# Antibody variants against UDP-N-acetylglucosamine kinase

The target was UDP-N-acetylglucosamine kinase from Eubacteriales: MADMHKQPVVLVFAGPNGSGKTTATKALPIIGTYVNADDLKMKFRLSDLEAAQHAEALRNELLNREADFTFETVMSTERNLLLLQKAKSQGYEVRCVYVLTCDENINVARVKSRFASGGHDIPEDKIRVRYHRALALLPQLIPVCDKMLIFDNSNDISSRPSLIFRKWYEQTEICPYKYWSKEKLQKLLGV

The starting antibody Fv, numbered sequentially along each chain, was: VH: QITLKESGPTLVKPTQTLTLTCTFSGFSVDDIGMEASWIRQPPGKALEWLASINADDIKDNNPSLKSRLTVTKDTSKNQVVLTMTNMDPVDTATYYCARSHVLSLWYEFFDIWGQGTLVTVSS VL: DIQMTQSPSSLSTSVGDRVTITCRASQDIRNNLAWYQQKPGKAPKLLIYAASTLQSGVASRFSGSGSGTDFTFTISSLQPEDVATYFCQQDYTFPLTFGQGTKLEIK

This is the structural model for those sequences.
Amino acid sequence: MADMHKQPVVLVFAGPNGSGKTTATKALPIIGTYVNADDLKMKFRLSDLEAAQHAEALRNELLNREADFTFETVMSTERNLLLLQKAKSQGYEVRCVYVLTCDENINVARVKSRFASGGHDIPEDKIRVRYHRALALLPQLIPVCDKMLIFDNSNDISSRPSLIFRKWYEQTEICPYKYWSKEKLQKLLGV
Amino acid sequence: QITLKESGPTLVKPTQTLTLTCTFSGFSVDDIGMEASWIRQPPGKALEWLASINADDIKDNNPSLKSRLTVTKDTSKNQVVLTMTNMDPVDTATYYCARSHVLSLWYEFFDIWGQGTLVTVSS
Amino acid sequence: DIQMTQSPSSLSTSVGDRVTITCRASQDIRNNLAWYQQKPGKAPKLLIYAASTLQSGVASRFSGSGSGTDFTFTISSLQPEDVATYFCQQDYTFPLTFGQGTKLEIK
Repeated sequence: MADMHKQPVVLVFAGPNGSGKTTATKALPIIGTYVNADDLKMKFRLSDLEAAQHAEALRNELLNREADFTFETVMSTERNLLLLQKAKSQGYEVRCVYVLTCDENINVARVKSRFASGGHDIPEDKIRVRYHRALALLPQLIPVCDKMLIFDNSNDISSRPSLIFRKWYEQTEICPYKYWSKEKLQKLLGV
Repeated sequence: QITLKESGPTLVKPTQTLTLTCTFSGFSVDDIGMEASWIRQPPGKALEWLASINADDIKDNNPSLKSRLTVTKDTSKNQVVLTMTNMDPVDTATYYCARSHVLSLWYEFFDIWGQGTLVTVSS
Repeated sequence: DIQMTQSPSSLSTSVGDRVTITCRASQDIRNNLAWYQQKPGKAPKLLIYAASTLQSGVASRFSGSGSGTDFTFTISSLQPEDVATYFCQQDYTFPLTFGQGTKLEIK
């Protein structure tokens, strides 16, 4: 049986802890199955490690079935980058919304504020390490994405994030913003 | 309910500058994922995309008209404005504003259109 | 720029007939194609996007298929209210470009 097969799509919401990507994901439509470790943790009463393992297994299952899915990651290690590379090699369209800040101290303050309000606590040194690792992977992430939007969320958390980079297949645009000169963005993004 | 409404002059003389305004209701020009576009249709002819502007002021202009087009956004009035210089009788068309789909982060197609306004360019 | 060529330019057929309209892109645009309906005196209405995905609220008699350079729009059983001009539009690259349109009439 042959029918017109829709190209599978993967959407990733990425960026350092405390950048505000979770707030952005609430505002944006998801695609297919939403894989969220926090949701799995709550639904199945898992540890943080078990929830992460279940989320990874679910992402791989969806990939193997060529199903549409959406997930969230810090993208501070190559594990999820390799997953996206595999998806692309299988014919997926890869879409990314990336949320960052201009200063890791913003991220630290925001994570600590969320913990005081009942959110996740993350040790400060881990927040800082992940911030730098995530930003360092951006030049490798951009070529994997067919469509990508990068937002700066350095202003007050109630302010709308500002778009600093857009990729539409092979067409790219750098959007300088008050914290990000064109030269800074070119260096950050490897473009 | 989301609506778009074009406003501006219906008659301009050759060489004059056309200014058209698109007013959004039920949706903010500043919402994440918003993109507004201007598209025209000369009588009996194909639609022609003119320009787009998104919530972050990223602008795209049709290169064939780039020197003549300016698109701007006024968040306080929830409006998008098209300015087109040096009008010529060949620019006679119905001018539409349109919004990209809710999924417009990933697509460039137009799910909501204004009613359009016919602009005639003649002496 | 990507040129979009539709055929036929006009079509006259009977209520209940199957209608097929084609759109050819001047280069590979993957599935980045939308179809619009425009009734006389009205703004265009989006029917199909991503080549084959039906827009919410659009009747199931409308369908789209194809990828790459060759795309097909189908009305399975023509209704009187389907008298309109139909356009394709690519969103693979800027500038965004439209087909010339196919005017559909009832005999």

Nothing here was measured: structures and binding outcomes alike were computational predictions.

## Design 1

The first change put lysine in place of H:Tyr107, a CDR-H3 residue that only grazed Arg95 and Trp168 (H: and L: mark the antibody's heavy and light chains; target residues carry no prefix). It was worth a look, because it greatly impaired predicted binding. No reliable bound arrangement emerged, so the starting design remained the parent. Perhaps the site needed a ring, or disfavored a positive charge near Arg95.

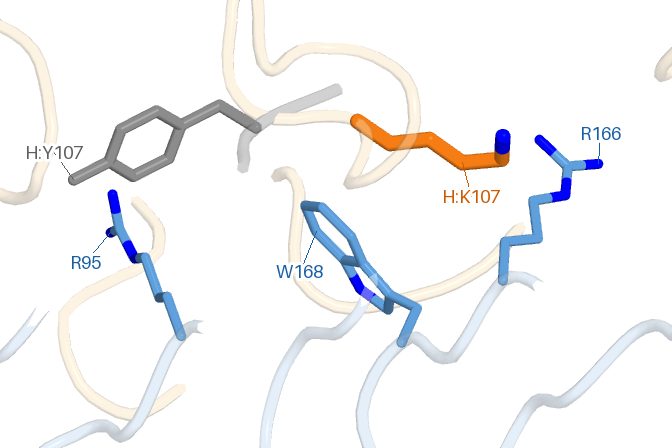
Lysine (orange) in place of H:Tyr107 (gray), with target residues Arg95, Arg166 and Trp168 in blue. Dashes in these pictures mark polar contacts in a single prediction; the text goes by what most predictions agree on, which may be fewer bonds.

## Design 2

Arginine went in place of H:Glu108, which formed a salt bridge from CDR-H3 to Arg166 and lay against Trp168. In terms of predicted binding, this design was far superior to the parent and replaced it.

The arginine still lay against Trp168 but now faced Arg166 with a like charge. Elsewhere, H:Ile32 left Leu28, and L:Phe94 lost a backbone hydrogen bond to Gln171. These contacts did not explain the gain, though a cation–π interaction with Trp168 may have contributed.

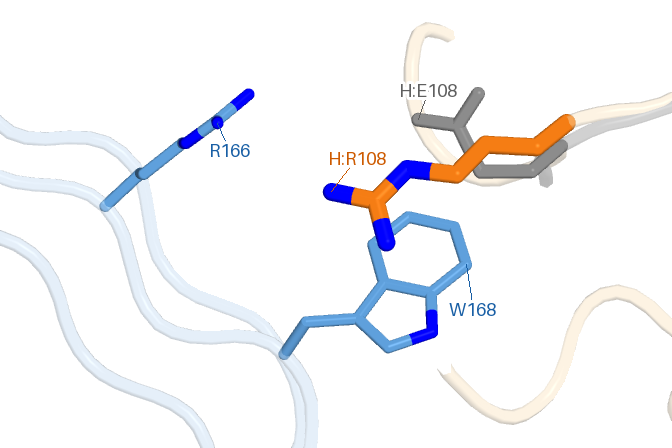
Arginine in place of H:Glu108, with Arg166 and Trp168.

## Design 3

Next came leucine in place of H:Arg108, which sat against Trp168 and near Arg166. The calculation suggested much poorer binding, and arginine stayed. The complex could not be modelled with confidence, but hydrophobic bulk alone seemed a poor substitute for arginine.

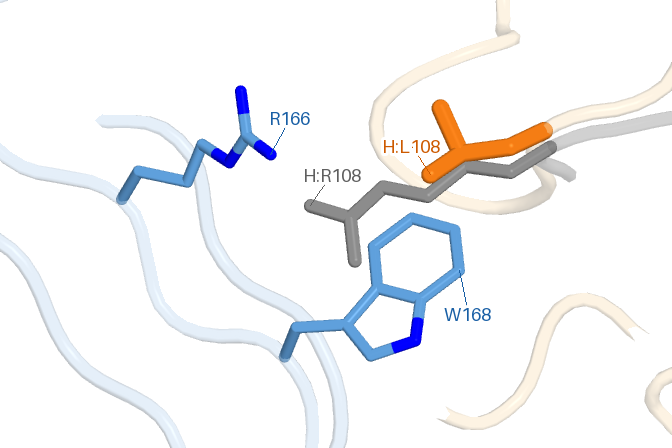
Leucine in place of H:Arg108, with Arg166 and Trp168.

## Design 4

Glutamate was tried in place of H:Asp31, a CDR-H1 residue that brushed Arg160. Predicted binding suffered, and the change was dropped. The longer side chain kept the charge but found no lasting partner, and so marginal a contact offered little explanation for the loss.

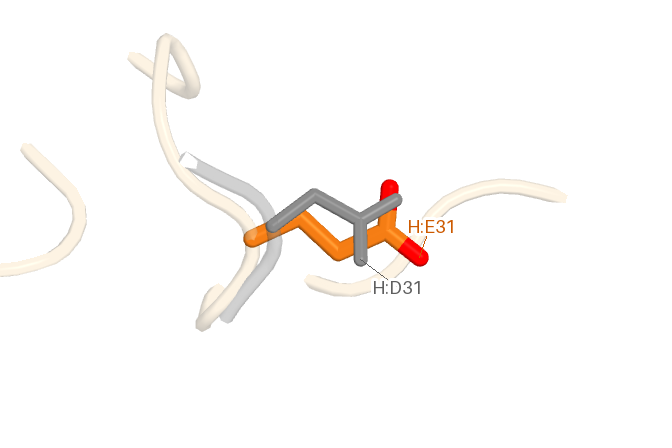
Glutamate in place of H:Asp31, with no target residue near enough to draw.

## Design 5

Histidine went in place of H:Glu35, a CDR-H1 residue just within reach of Arg166. With this change, the design ranked alongside the parent in predicted binding, and the parent was kept. Histidine made no persistent target contact, suggesting that neither side chain contributed much.

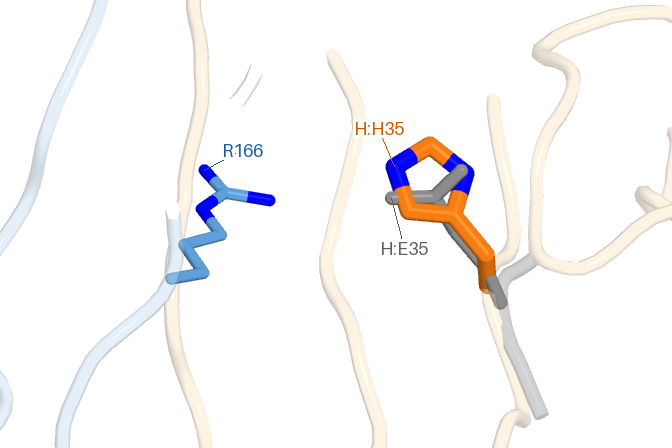
Histidine in place of H:Glu35, with Arg166.

## Design 6

This design had threonine in place of H:Arg108, the neighbor of Trp168 and Arg166. The change merited attention because it severely weakened predicted binding, and it was discarded. There was no trustworthy complex to inspect, but a short, branched side chain probably could not cover Trp168 as arginine did.

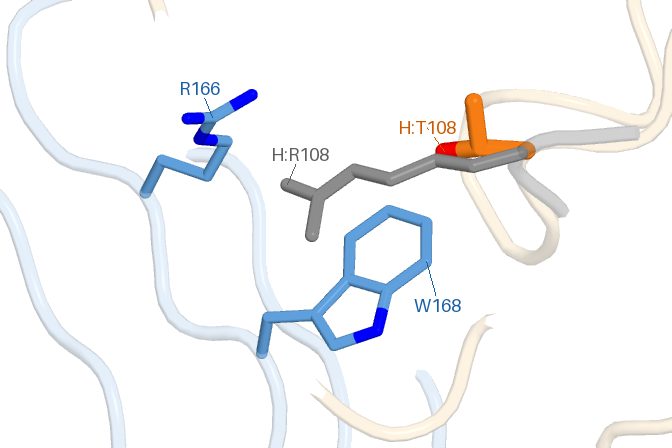
Threonine in place of H:Arg108, with Arg166 and Trp168.

## Design 7

Serine went in place of H:Asp60, tryptophan in place of H:Tyr107 and tyrosine in place of H:Arg108. The CDR-H2 aspartate had paired with Arg166 near the like-charged Glu173. H:Tyr107 had skimmed Arg95 and Trp168, and H:Arg108 had rested on Trp168 beside Arg166.

As a binder, the design was predicted to be far inferior to the parent, which stayed. Its placement on the target was uncertain. Losing H:Arg108 was a plausible cause, but the other changes could have shared the blame.

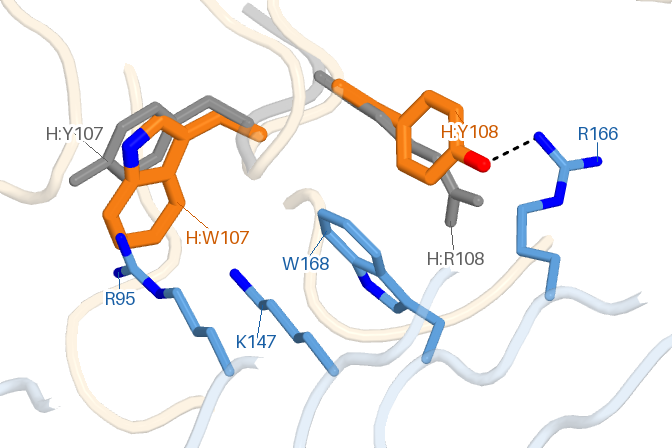
Tyrosine in place of H:Arg108 and tryptophan in place of H:Tyr107, with Arg95, Lys147, Arg166 and Trp168.

## Design 8

Leucine in place of H:Ile58 came with lysine in place of L:Asp91 and arginine in place of L:Thr93. The CDR-H2 isoleucine had touched Leu163, Arg166 and Cys175. In CDR-L3, the aspartate had made a backbone hydrogen bond to Trp168, and the threonine a hydrogen bond to Gln171. Modelling suggested poorer binding, so none was kept.

H:Leu58 traded Leu163 for Glu173, while L:Lys91 retained the backbone bond and leaned on Trp168. L:Arg93 formed a salt bridge with Glu170 and lay against Gln171. Elsewhere, H:Leu105 lost Leu28. The lost hydrophobic packing may have outweighed the new contacts.

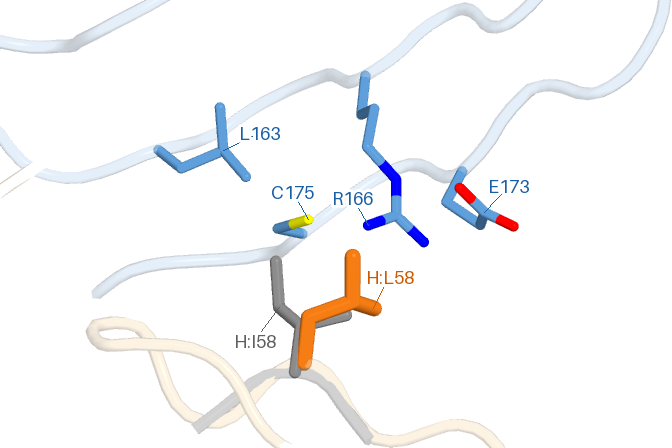
Leucine in place of H:Ile58, with Leu163, Arg166, Glu173 and Cys175.

## Design 9

Tryptophan went in place of H:Asp31, tyrosine in place of H:Ile58 and leucine in place of H:Arg108. The aspartate had grazed Arg160, the isoleucine had met Leu163, Arg166 and Cys175, and the arginine had lain on Trp168 near Arg166. On this combination, predicted binding declined, and the parent stood.

H:Trp31 found no stable partner, H:Tyr58 met Glu173 and Cys175, and H:Leu108 rested on Trp168. H:Ile32 reached Pro161 and L:Phe94 regained its bond to Gln171, but the salt bridge from H:Asp60 to Arg166 broke. That break may have added to the cost of removing arginine.

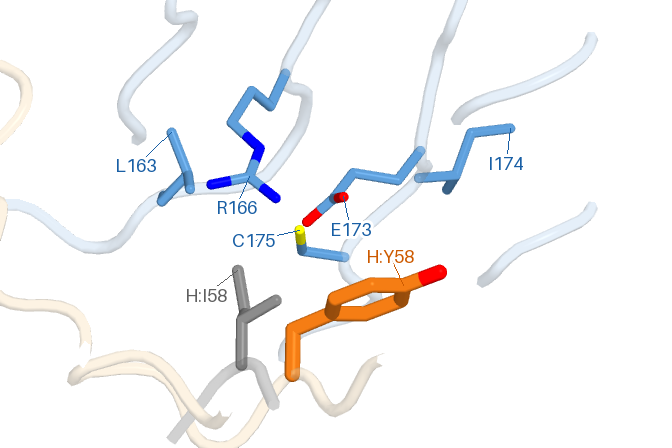
Tyrosine in place of H:Ile58, with Leu163, Arg166, Glu173, Ile174 and Cys175.

## Design 10

Isoleucine was put in place of H:Leu105, a CDR-H3 residue nestled against Leu28 and Leu149. With it, the design ranked above the parent in predicted binding and became the new parent. The partners were unchanged, so the gain may have come from a subtler fit, with the branch point moved closer to the backbone.

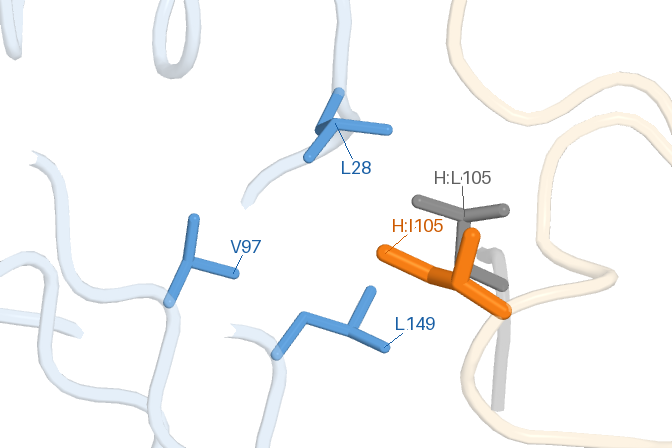
Isoleucine in place of H:Leu105, with Leu28, Val97 and Leu149.

## Design 11

This design carried arginine in place of H:Asp30, tyrosine in place of H:Ile105 and tryptophan in place of H:Tyr107. The CDR-H1 aspartate had held Arg160 through a salt bridge and a backbone hydrogen bond. H:Ile105 had touched Leu28 and Leu149, and in this parent H:Tyr107 hydrogen-bonded to Arg95.

The set was notable for sharply impairing predicted binding, and it was rejected. No dependable complex emerged. Repulsion from Arg160 and crowding by the larger rings were both possible causes.

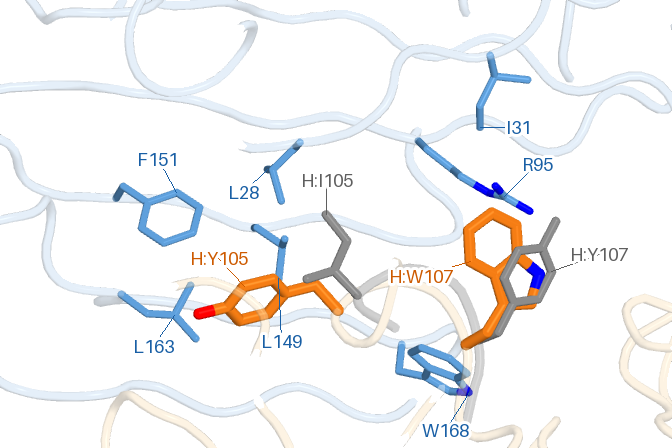
Tyrosine in place of H:Ile105 and tryptophan in place of H:Tyr107, with surroundings including Leu28, Arg95, Leu149 and Trp168.

## Design 12

CDR-H3 received phenylalanine in place of H:Leu103, valine in place of H:Ile105 and phenylalanine in place of H:Tyr107. The leucine had touched Pro29, the isoleucine had met Leu28 and Leu149, and the tyrosine had bonded to Arg95. In predicted binding, the design was on par with the parent, which was retained.

H:Phe103 and H:Val105 kept those partners, whereas H:Phe107 only brushed Arg95 and Trp168. H:Ile32 gained Leu28 and Pro161. Either the tyrosine hydroxyl mattered little, or the other differences offset its loss.

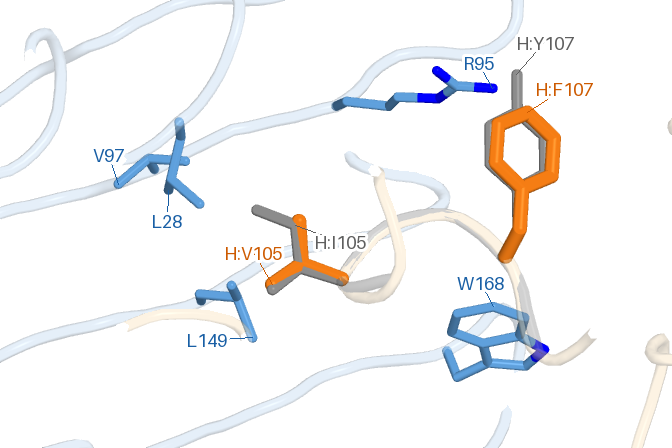
Valine in place of H:Ile105 and phenylalanine in place of H:Tyr107, with Leu28, Arg95, Val97, Leu149 and Trp168.

## Design 13

Glutamate went in place of H:Ala55, glutamine in place of H:Tyr107 and methionine in place of L:Tyr92. The CDR-H2 alanine had made a backbone hydrogen bond to Arg160, and H:Tyr107 had bonded to Arg95. In CDR-L3, L:Tyr92 had rested on Tyr169 with a backbone bond to Trp168.

The calculation pointed to far poorer binding, and the parent stayed. Without a credible complex the cause remained open, though removing aromatic rings may have cost packing.

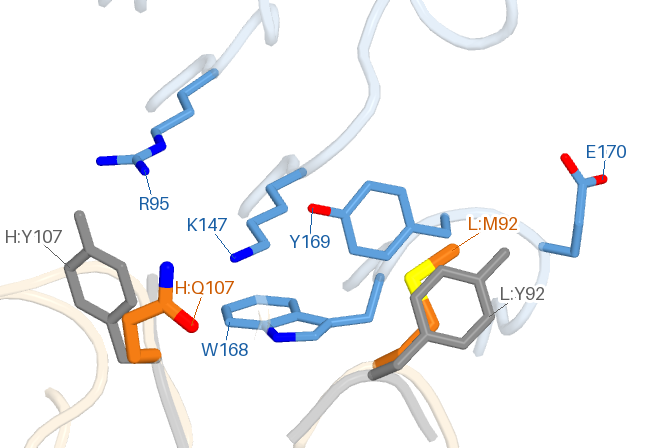
Methionine in place of L:Tyr92 and glutamine in place of H:Tyr107, with Arg95, Lys147, Trp168, Tyr169 and Glu170.

## Design 14

Valine in place of H:Ile58 was combined with serine in place of H:Ile105 and serine in place of L:Thr53. H:Ile58 had touched Leu163 and Cys175, H:Ile105 had met Leu28 and Leu149, and the CDR-L2 threonine had grazed Lys6. Predicted binding improved, and all three changes passed into the new parent.

H:Val58 kept only Cys175, H:Ser105 just reached Arg95, and L:Ser53 had no steady partner. However, H:Val102 gained Trp168, H:Leu103 gained Leu28, and H:Ile32 moved from Ala27 to Pro161. L:Asp91 and L:Tyr92 lost their backbone bonds to Trp168. Smaller side chains may have let the heavy-chain loops settle differently, although no single change could be credited.

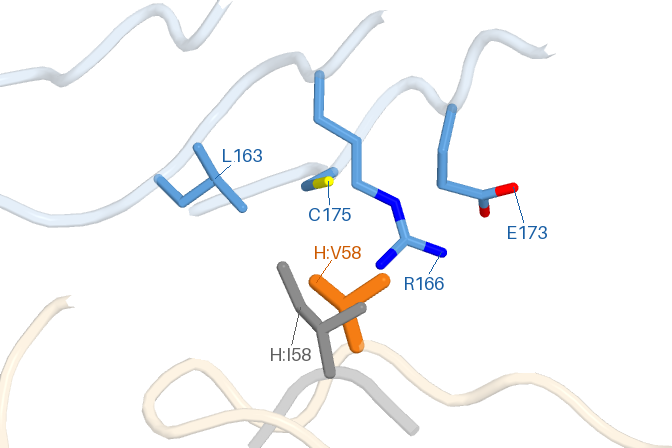
Valine in place of H:Ile58, with Leu163, Arg166, Glu173 and Cys175.

## Design 15

Isoleucine returned in place of H:Val58, which touched Cys175. With this reversal, the design ranked level with the parent in predicted binding, and valine stayed. Isoleucine likewise met only Cys175, while L:Asp91 regained its bond to Trp168 and H:Trp106 lost contact with that residue. Valine therefore seemed unlikely to have driven the preceding gain.

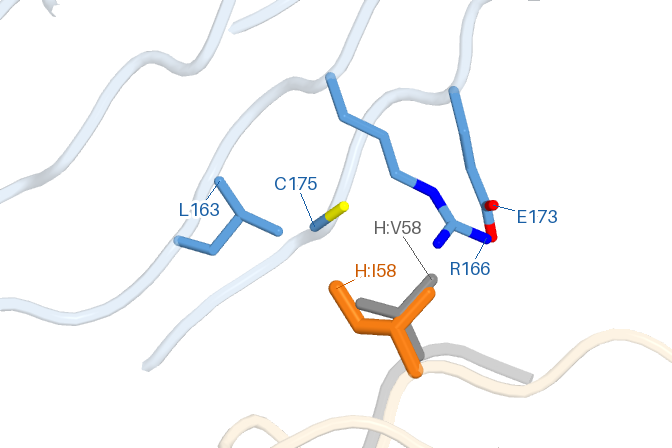
Isoleucine in place of H:Val58, with Leu163, Arg166, Glu173 and Cys175.

## Design 16

Tryptophan went in place of L:Phe94, a CDR-L3 residue with a backbone hydrogen bond to Gln171. The change was of interest because it left predicted binding about the same, and it was not kept. Tryptophan preserved the bond and also leaned on Gln171, apparently to little benefit.

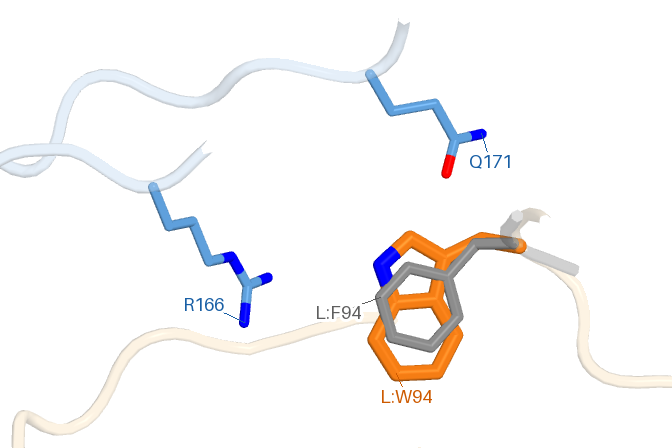
Tryptophan in place of L:Phe94, with Arg166 and Gln171.

## The best design and what the predictions favored

Design 14 was the best overall, with predicted binding far better than the start and a confidently modelled interface. It carried H:Val58, H:Ser105, H:Arg108 and L:Ser53: VH: QITLKESGPTLVKPTQTLTLTCTFSGFSVDDIGMEASWIRQPPGKALEWLASINADDVKDNNPSLKSRLTVTKDTSKNQVVLTMTNMDPVDTATYYCARSHVLSSWYRFFDIWGQGTLVTVSS VL: DIQMTQSPSSLSTSVGDRVTITCRASQDIRNNLAWYQQKPGKAPKLLIYAASSLQSGVASRFSGSGSGTDFTFTISSLQPEDVATYFCQQDYTFPLTFGQGTKLEIK

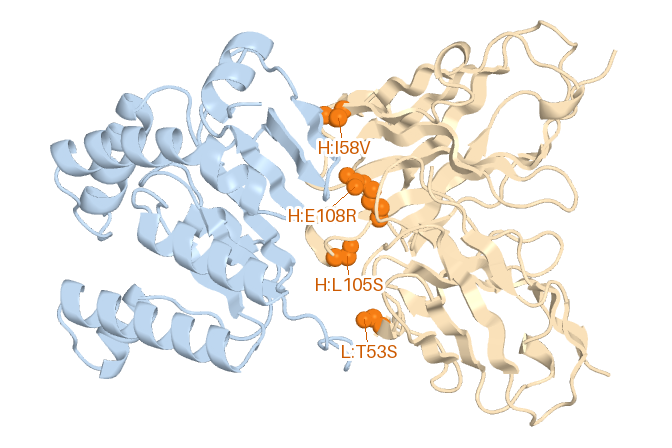
The final complex, with the target pale blue, the antibody pale orange and side chains differing from the start as orange spheres.

The predictions favored a largely hydrophobic CDR-H3 against the target's strands. H:Trp106 lay among Leu11, Arg95, Val97, Lys147 and Trp168, H:Leu103 met Leu28, Leu149 and Phe151, and H:Val102 touched Trp168. Around them, H:Asp30 and H:Asp56 paired with Arg160, H:Asp60 with Arg166 and L:Arg30 with Asp146, while L:Asn32 and L:Tyr92 held Tyr169. None of these was changed alone, so their importance was inferred from the structures.

The clearest preference was for arginine at H:108, against Trp168, despite nearby Arg166. The better designs also had tyrosine or phenylalanine at H:107, valine or isoleucine at H:58, and isoleucine or something smaller at H:105. The predictions argued against glutamate, leucine or threonine at H:108, lysine at H:107 and glutamate at H:31. Less directly, combined changes cautioned against adding bulk at H:105 and H:107 or removing the acids that faced the target's arginines.